Target, a bacterial Peptidase A2 domain-containing protein: MPRNWASFPSFSLPVISLRVGGTIVRALVDTGASQSLVDPRLVKQLDLEREGLGWIVGIQTVPIQVPLVTVRGAAIGRCPLKPFKAGIIDLTNLRIGVQLVLGVNAFRGYRLQFNFAQGKLYLLS

Starting design, a 79-residue minibinder: DNVSTFLYGIIHNIFLALLKSDNNFEIRVLFKKKILILEKKGKKVSITLNGKTKTFDLKKDEKKEAIKYLKKVLKEFLQ

In silico complex, binder last:
Amino acid sequence: MPRNWASFPSFSLPVISLRVGGTIVRALVDTGASQSLVDPRLVKQLDLEREGLGWIVGIQTVPIQVPLVTVRGAAIGRCPLKPFKAGIIDLTNLRIGVQLVLGVNAFRGYRLQFNFAQGKLYLLS
Amino acid sequence: DNVSTFLYGIIHNIFLALLKSDNNFEIRVLFKKKILILEKKGKKVSITLNGKTKTFDLKKDEKKEAIKYLKKVLKEFLQ
């Protein structure tokens, strides 16, 4: 059976590895966010093109406007993610070593199952 | 306790995002052999713990009641 899950440390923030094209990317899975976010260094590495502006609301309640890109060719295990928009913002201030935050829009077509004890995130159809 | 406080915050924030989302979505969380299911279908939001489901209708302005019920359910889920 093809792998339909990603691992993260047990009882920790769900920081996973996923493939984006030919690159392995560290990402935080944050289904508390409707919009995905991407670090500008990853945008440059993947040669993504800006597609206008979008609004994001982070931990601060004030919305801010950021440039948008579309992330394509992402996969978790054997589960392809549909293309998703992400706002460009410096993620180093999170201090968790991620270049990508996967919001709800990254998982269209999947149901998510978190097992924090095992440290596994399953993508279910 | 640190685990319970952590999970409470994560699940609470997930639910707030579901309330704001225009998408249908289902999230399942497993803890101590218990399953919590949070689901959005159109303007209806459901919270299921151990097979017991309660549904709230955002067209009827039940957002505050849904959040209040989630807080009650989380106390039971995280025991």
């Amino acid at each position: 059976m093809p792998r339909n899950w990603a691992s993260f440390p047990s009882f920790s923030l769900p920081v996973i590895s996923l493939r984006v094209g030919g690159t392995i990317v560290r990402a935080l899975v944050d289904t508390g966010a409707s919009q995905s976010l991407v670090d500008p260094r990853l945008v440059k590495q993947l040669d993504l093109e800006r597609e206008g502006l979008g609004w994001i609301v982070g931990i601060q309640t004030v919305p801010i406007q950021v440039p948008l890109v579309t992330v394509r060719g992402a996969a978790i295990g054997r589960c392809p993610l549909k293309p998703f928009k992400a706002g460009i913002i410096d993620l180093t201030n999170l201090r968790i070593g991620v270049q990508l935050v996967l919001g709800v829009n990254a998982f269209r077509g999947y149901r998510l199952q978190f097992n924090f004890a095992q440290g596994k995130l399953y993508l279910l159809s | 306790d640190n685990v319970s406080t952590f999970l409470y915050g994560i699940i609470h924030n997930i639910f707030l995002a579901l309330l704001k989302s225009d998408n249908n979505f289902e999230i399942r969380v497993l803890f101590k052999k218990k399953i919590l299911i949070l689901e959005k279908k159109g303007k209806k939001v459901s919270i299921t713990l151990n097979g017991k489901t309660k549904t709230f209708d955002l067209k009827k302005d039940e957002k505050k009641e849904a959040i209040k019920y989630l807080k009650k359910v989380l106390k039971e889920f995280l025991q």

The site includes the target's loop residues F11 to P14, the stretch from L28 to G32, and a strand from R111 to N115 that leads into F116. The binder's first strand pairs with that strand through backbone hydrogen bonds, while its first helix lies against the loops. All structures and binding outcomes here are computed, and none is measured. Each round edits the working design, meaning the best binder so far.

Q: Round 1 tries L18→I in the binder's helix, where leucine has no steady contact with the target. How well does this variant bind?

A: Probably less well than before. The model cannot place it reliably on the target, so there are no contacts to explain why. L18 stays.

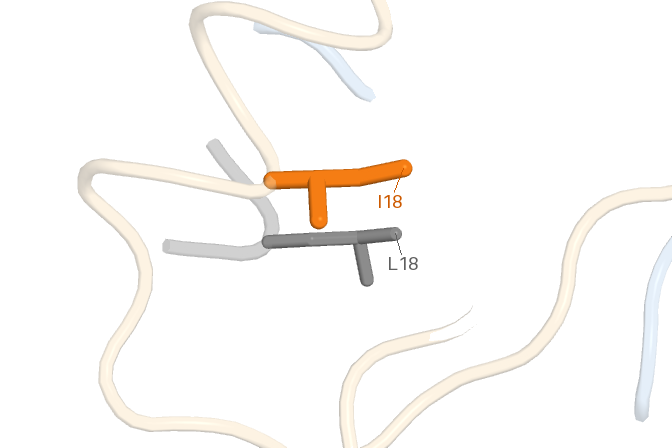
L18→I, with the old side chain gray and the new one orange; target residues, blue in close-ups, are too distant to appear. Each close-up shows one of several predicted models, with close polar atoms joined by dashes; some don't hold up in repeat predictions, and the text doesn't count them.

Q: Round 2 tries I14→M in the helix, where isoleucine only grazes target T31. How does it fare against the working design?

A: It is predicted to fare far better. Methionine reaches target F114 and F116, probably because its longer, flexible chain can settle against their rings. The edit is carried forward.

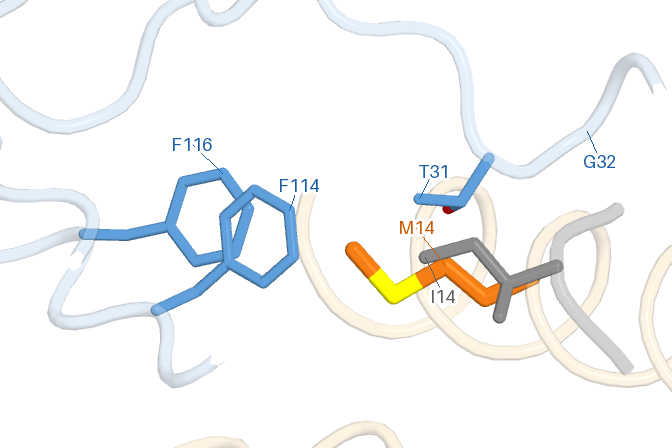
I14→M with target T31, G32, F114 and F116.

Q: Round 3 tries I10→M in the helix, where isoleucine rests on target F116. Is the target held more firmly?

A: Yes, more firmly in the model. The pose shifts and M10 meets target D30, T31 and F114. Binder V3 gains target S12 and F116, binder F6 trades target F11 and S12 for P14, and binder M14 leaves target F114. An unbranched chain may let the helix seat better. The working design now carries M10 and M14.

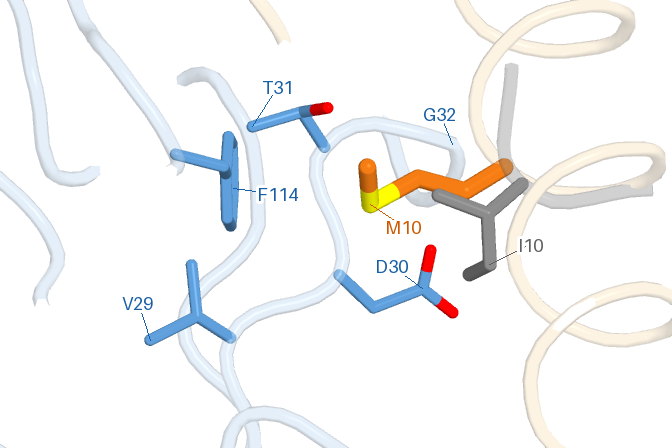
I10→M with target D30, T31 and F114, the old binder overlaid on the new pose.

Q: Round 4 tries M10→H, replacing the methionine against target D30, T31 and F114. Does the interface fit better?

A: No, predicted binding worsens greatly. Histidine touches target F116 instead, and the shifted pose takes binder V3 off target S12 and F116. A rigid, polar ring probably cannot follow methionine's path. M10 stays.

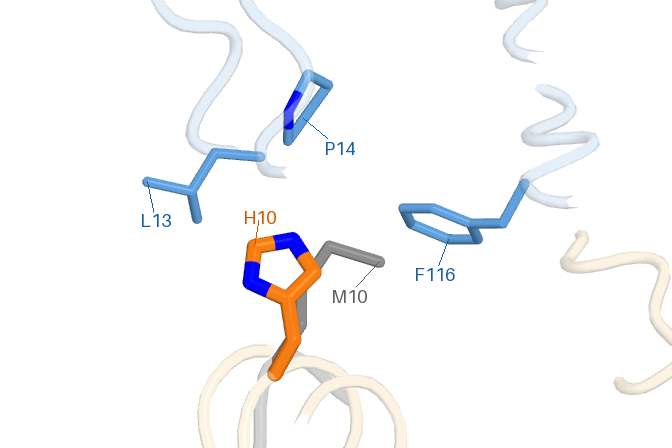
M10→H with target L13, P14 and F116, the old binder overlaid on the new pose.

Q: Round 5 tries M10→N at the same spot beside target D30, T31 and F114. Should this binder be a priority to make?

A: No, expected binding falls sharply. Asparagine finds no steady contact, and the pose shifts. It is likely too short and polar to stand in for methionine, which is kept.

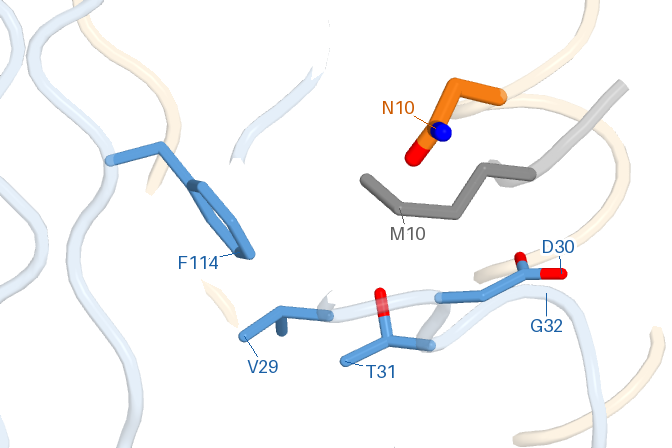
M10→N with target V29 to G32 and F114.

Q: Round 6 tries F31→A in the binder's strand, where the ring lies against target F11 and F116. Does the variant bind less well?

A: Yes, far less well by prediction. Alanine only brushes target F11, and the pose shifts. Removing the ring probably breaks up an aromatic cluster that anchors this end of the strand. F31 stays.

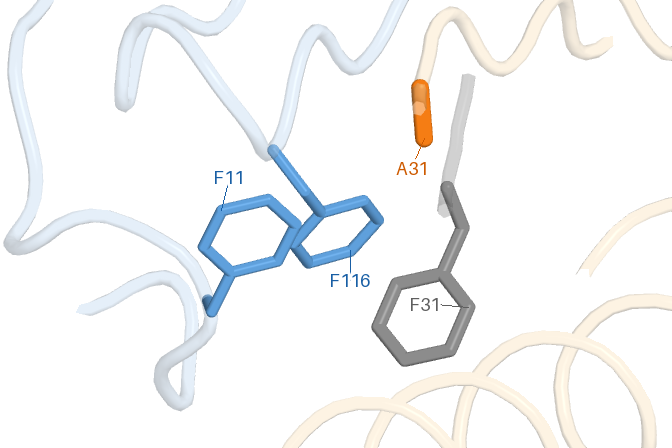
F31→A with target F11 and F116.

Q: Round 7 tries M14→I, restoring the original residue where methionine now leans on target T31. How well does this bind?

A: Probably far less well than before. Isoleucine also meets T31, but binder M10 loses that residue, and binder E26 loses its backbone hydrogen bond to target L112. Branching near the backbone may disturb how neighbouring residues sit. M14 stays.

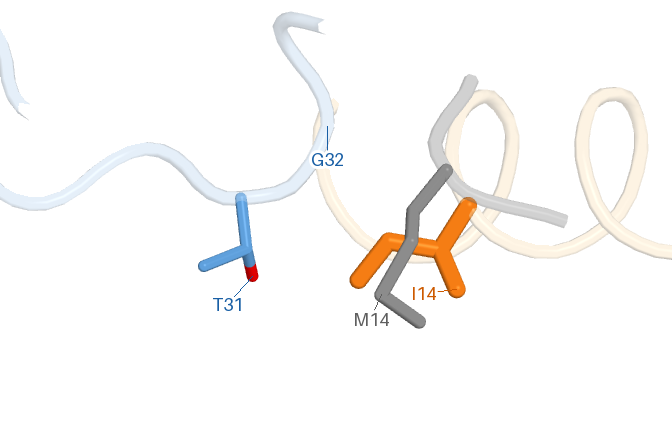
M14→I with target T31 and G32.

Q: Round 8 tries K32→R in a binder loop, where lysine just brushes target F11. How does it fare?

A: About equally, the model suggests. Arginine also just brushes F11, though binder F31 loses its contact there. Exchanging positive side chains at the rim seems to matter little. K32 stays.

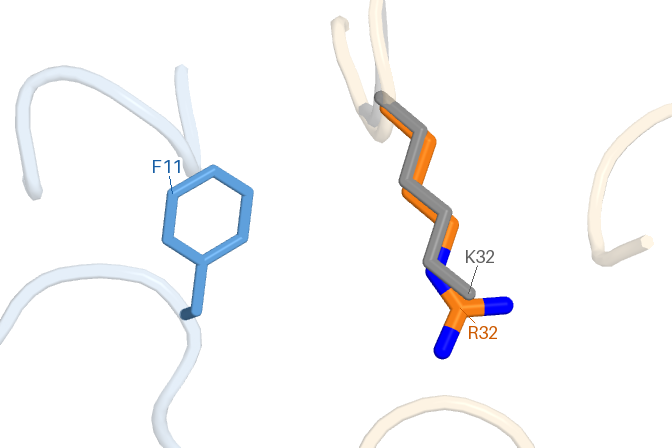
K32→R with target F11.

Q: Round 9 tries F6→Y in the helix, where the ring nestles among target L13, P14, L28 and D30. Is the target held more firmly?

A: No, the predicted hold is far weaker. Tyrosine keeps target L13 and P14 and hydrogen-bonds to the backbone of target V29, but loses L28 and D30. Accommodating the hydroxyl probably costs the ring its close fit. F6 stays.

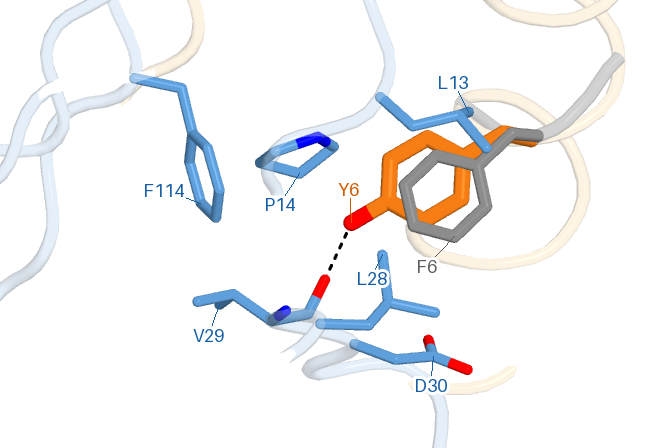
F6→Y with target L13, P14, L28, V29 and D30.

Q: Round 10 tries R28→L in the strand, where arginine lies along target Q113 and pairs through its backbone with target L112 and F114. Does complementarity improve?

A: No, computed binding is much worse. Leucine keeps those contacts, although binder L30 loses target Q113. That small change does not readily explain so large a drop. R28 stays.

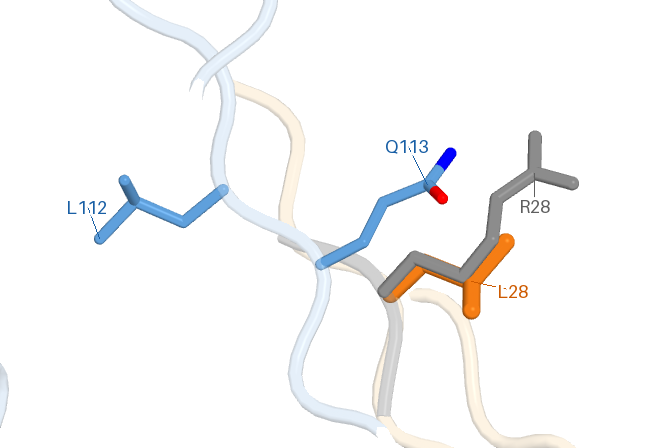
R28→L with target L112 and Q113.

Q: Round 11 tries M10→S, where methionine sits against target D30, T31 and F114. Does this variant deserve priority?

A: No, predicted binding falls steeply. Serine forms hydrogen bonds with target D30, T31 and G32, but these apparently cannot replace methionine's nonpolar bulk and its reach to F114. M10 stays.

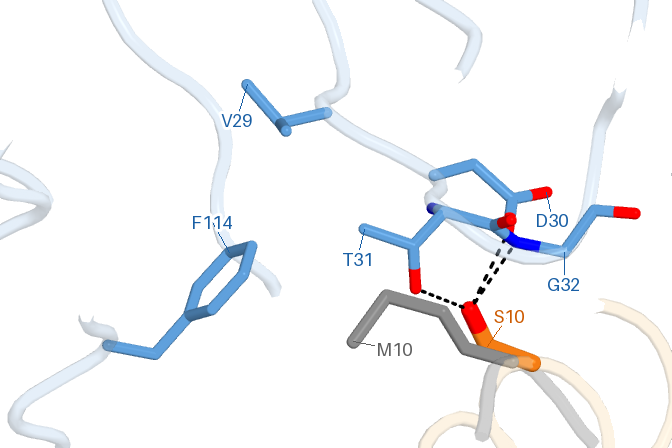
M10→S with target D30, T31, G32 and F114.

Q: Round 12 tries I27→S in the strand, where isoleucine presses against target F114. Does the variant bind less well?

A: Yes, far less well in the model. Serine only grazes target L112, and binder E26 loses its backbone bond to that residue. Hydrophobic contact here probably steadies the strand pairing. I27 stays.

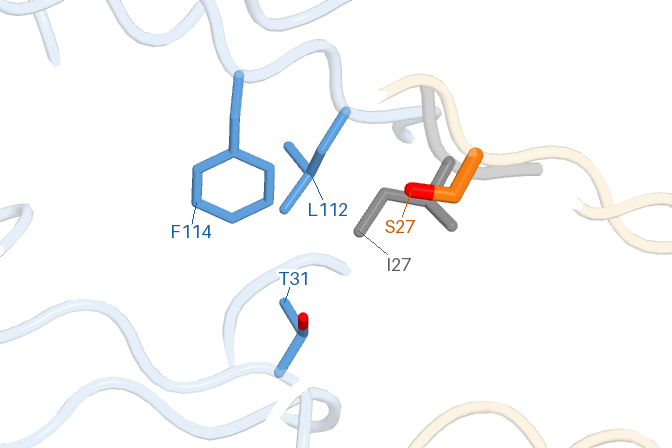
I27→S with target T31, L112 and F114.

Q: Round 13 tries F6→K, replacing the ring among target L13, P14, L28 and D30. How well does this bind?

A: Probably far less well. Lysine makes only a glancing contact with target F11, the pose shifts, and binder M10 loses target D30. A charged chain seems unsuited to this largely nonpolar patch, despite the nearby aspartate. F6 stays.

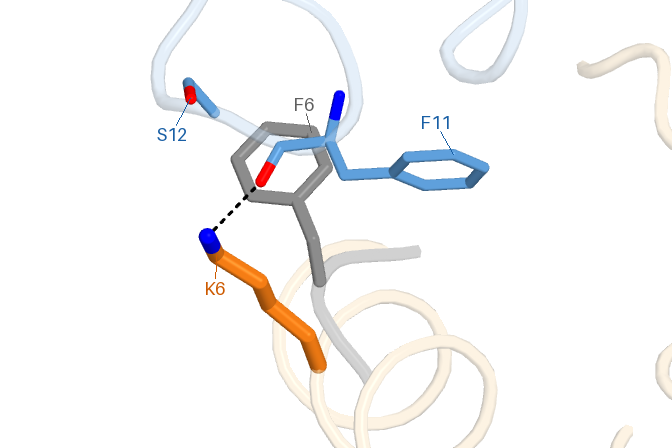
F6→K with target F11 and S12, the old binder overlaid on the new pose.

Q: Round 14 tries F6→I, at the same ring touching target L13, P14, L28 and D30. How does it fare?

A: It is predicted to fare far worse. The pose shifts, and isoleucine settles on target F11 instead. Being hydrophobic is apparently not enough without the ring's reach and flat shape. F6 stays.

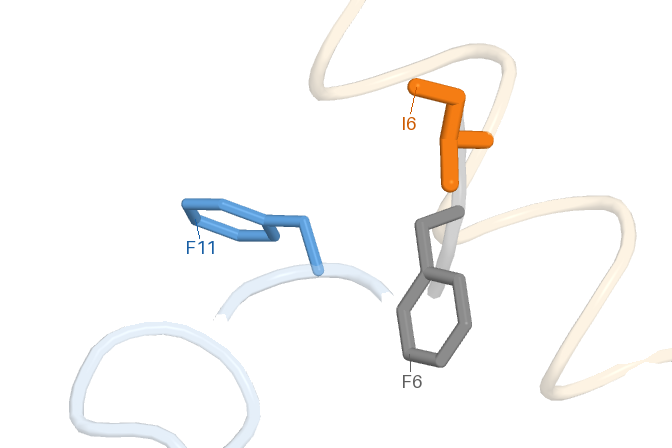
F6→I with target F11, the old binder overlaid on the new pose.

Q: Round 15 tries L30→N in the strand, where leucine touches target Q113 and N115 and forms backbone bonds with target F114 and F116. Is the target held more firmly?

A: No, about as firmly by prediction. Asparagine loses Q113 but keeps N115 and the backbone bonds, which probably matter more here than the side chain does. L30 stays.

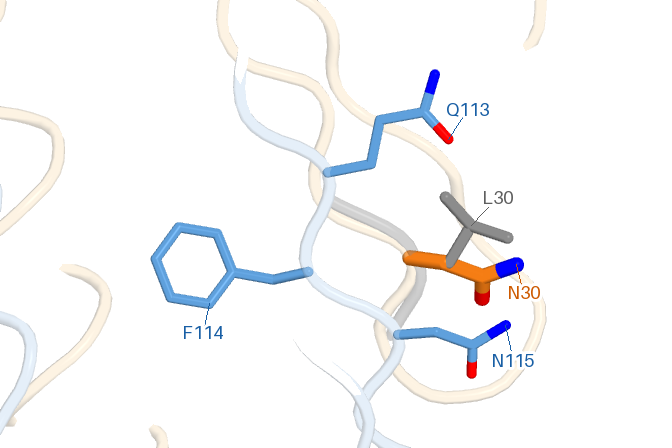
L30→N with target Q113, F114 and N115.

Q: Round 16 tries E26→D in the strand, where glutamate forms a salt bridge with target R111 and a backbone bond with target L112. Does the fit improve?

A: No, modelled binding worsens greatly. Aspartate keeps the salt bridge but loses the backbone bond. The shorter chain may tug the strand out of line to reach R111. E26 stays.

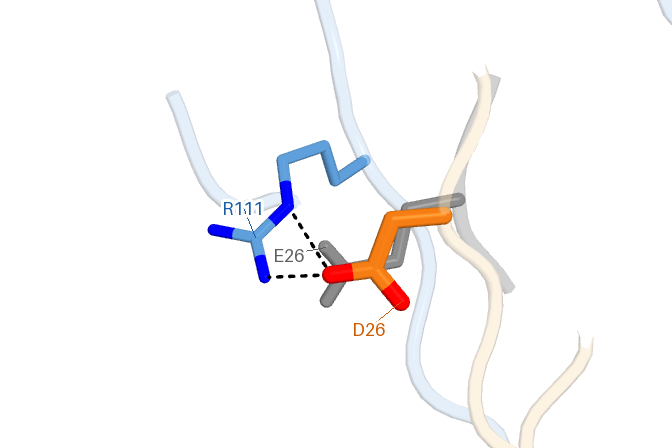
E26→D with target R111.

Q: Round 17 tries F25→M in the strand, where the ring lightly touches target Y110 and L112. Should this one be prioritized?

A: No, expected binding falls. Methionine meets target V104, and in the shifted pose binder V3 leaves target S12 and F116 while binder F6 leaves target L13. The cost may come from unseating the helix. F25 stays.

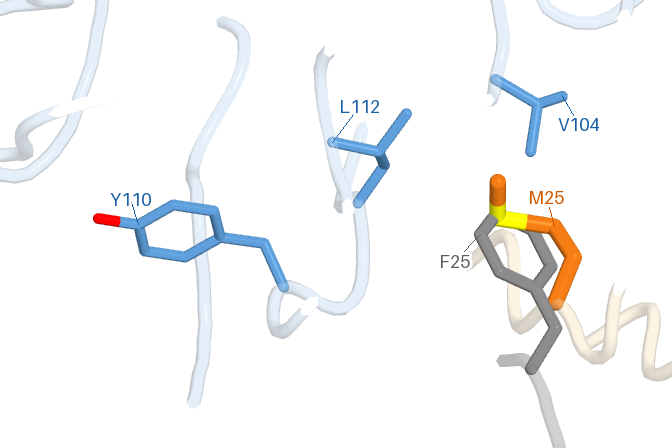
F25→M with target V104, Y110 and L112.

Q: Round 18 tries F6→W, where phenylalanine contacts target L13, P14, L28 and D30. Does the variant bind less well?

A: Yes, predicted binding is far weaker. Tryptophan keeps target L13 and P14 but loses L28 and D30, as tyrosine does. The larger ring probably cannot sit as deeply. F6 stays.

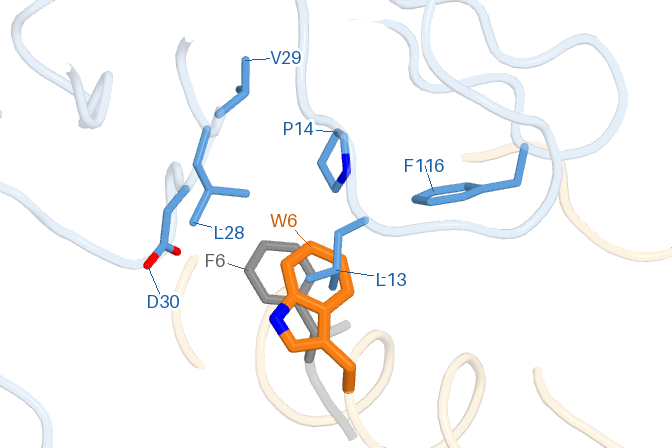
F6→W with target L13, P14, L28 and D30.

The best design overall carries I10→M/I14→M. It is predicted to bind far better than the start, with a confidently modelled interface.

Its sequence: DNVSTFLYGMIHNMFLALLKSDNNFEIRVLFKKKILILEKKGKKVSITLNGKTKTFDLKKDEKKEAIKYLKKVLKEFLQ

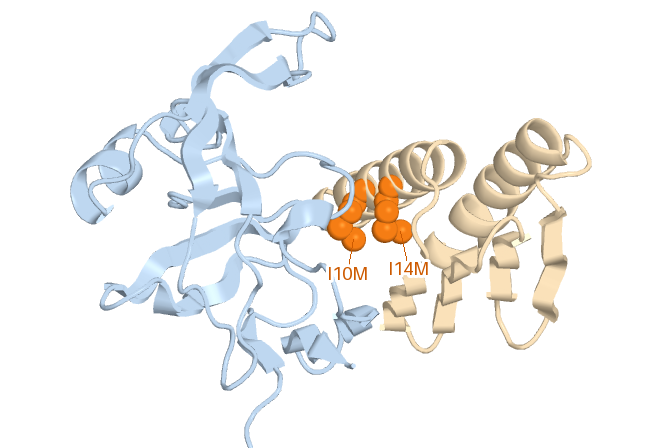
The final complex, with the target pale blue, the binder pale orange and the I10→M/I14→M side chains as orange spheres.

Against this target, the predictions favor a closely fitted helix beside a paired strand. On the binder's helix, they favor flexible, nonpolar methionine at position 10, against target D30, T31 and F114, and at position 14, against target T31. Position 6 suits phenylalanine, which reaches target L13, P14, L28 and D30 together.

On the binder's strand, they favor backbone pairing with target L112, F114 and F116, supported by hydrophobic I27 against target F114 and aromatic F31 against target F11 and F116. Glutamate at position 26 bridges to target R111 while keeping that pairing. Binder R28 and F25 are also preferred to the replacements tried, for less clear reasons, whereas position 30 tolerates asparagine and position 32 arginine.

The predictions argue against isoleucine at binder positions 10 and 14, polar residues at 10, smaller side chains at 26, 27 or 31, and larger, branched or charged ones at 6. In these models, new hydrogen bonds do not make up for lost nonpolar fit.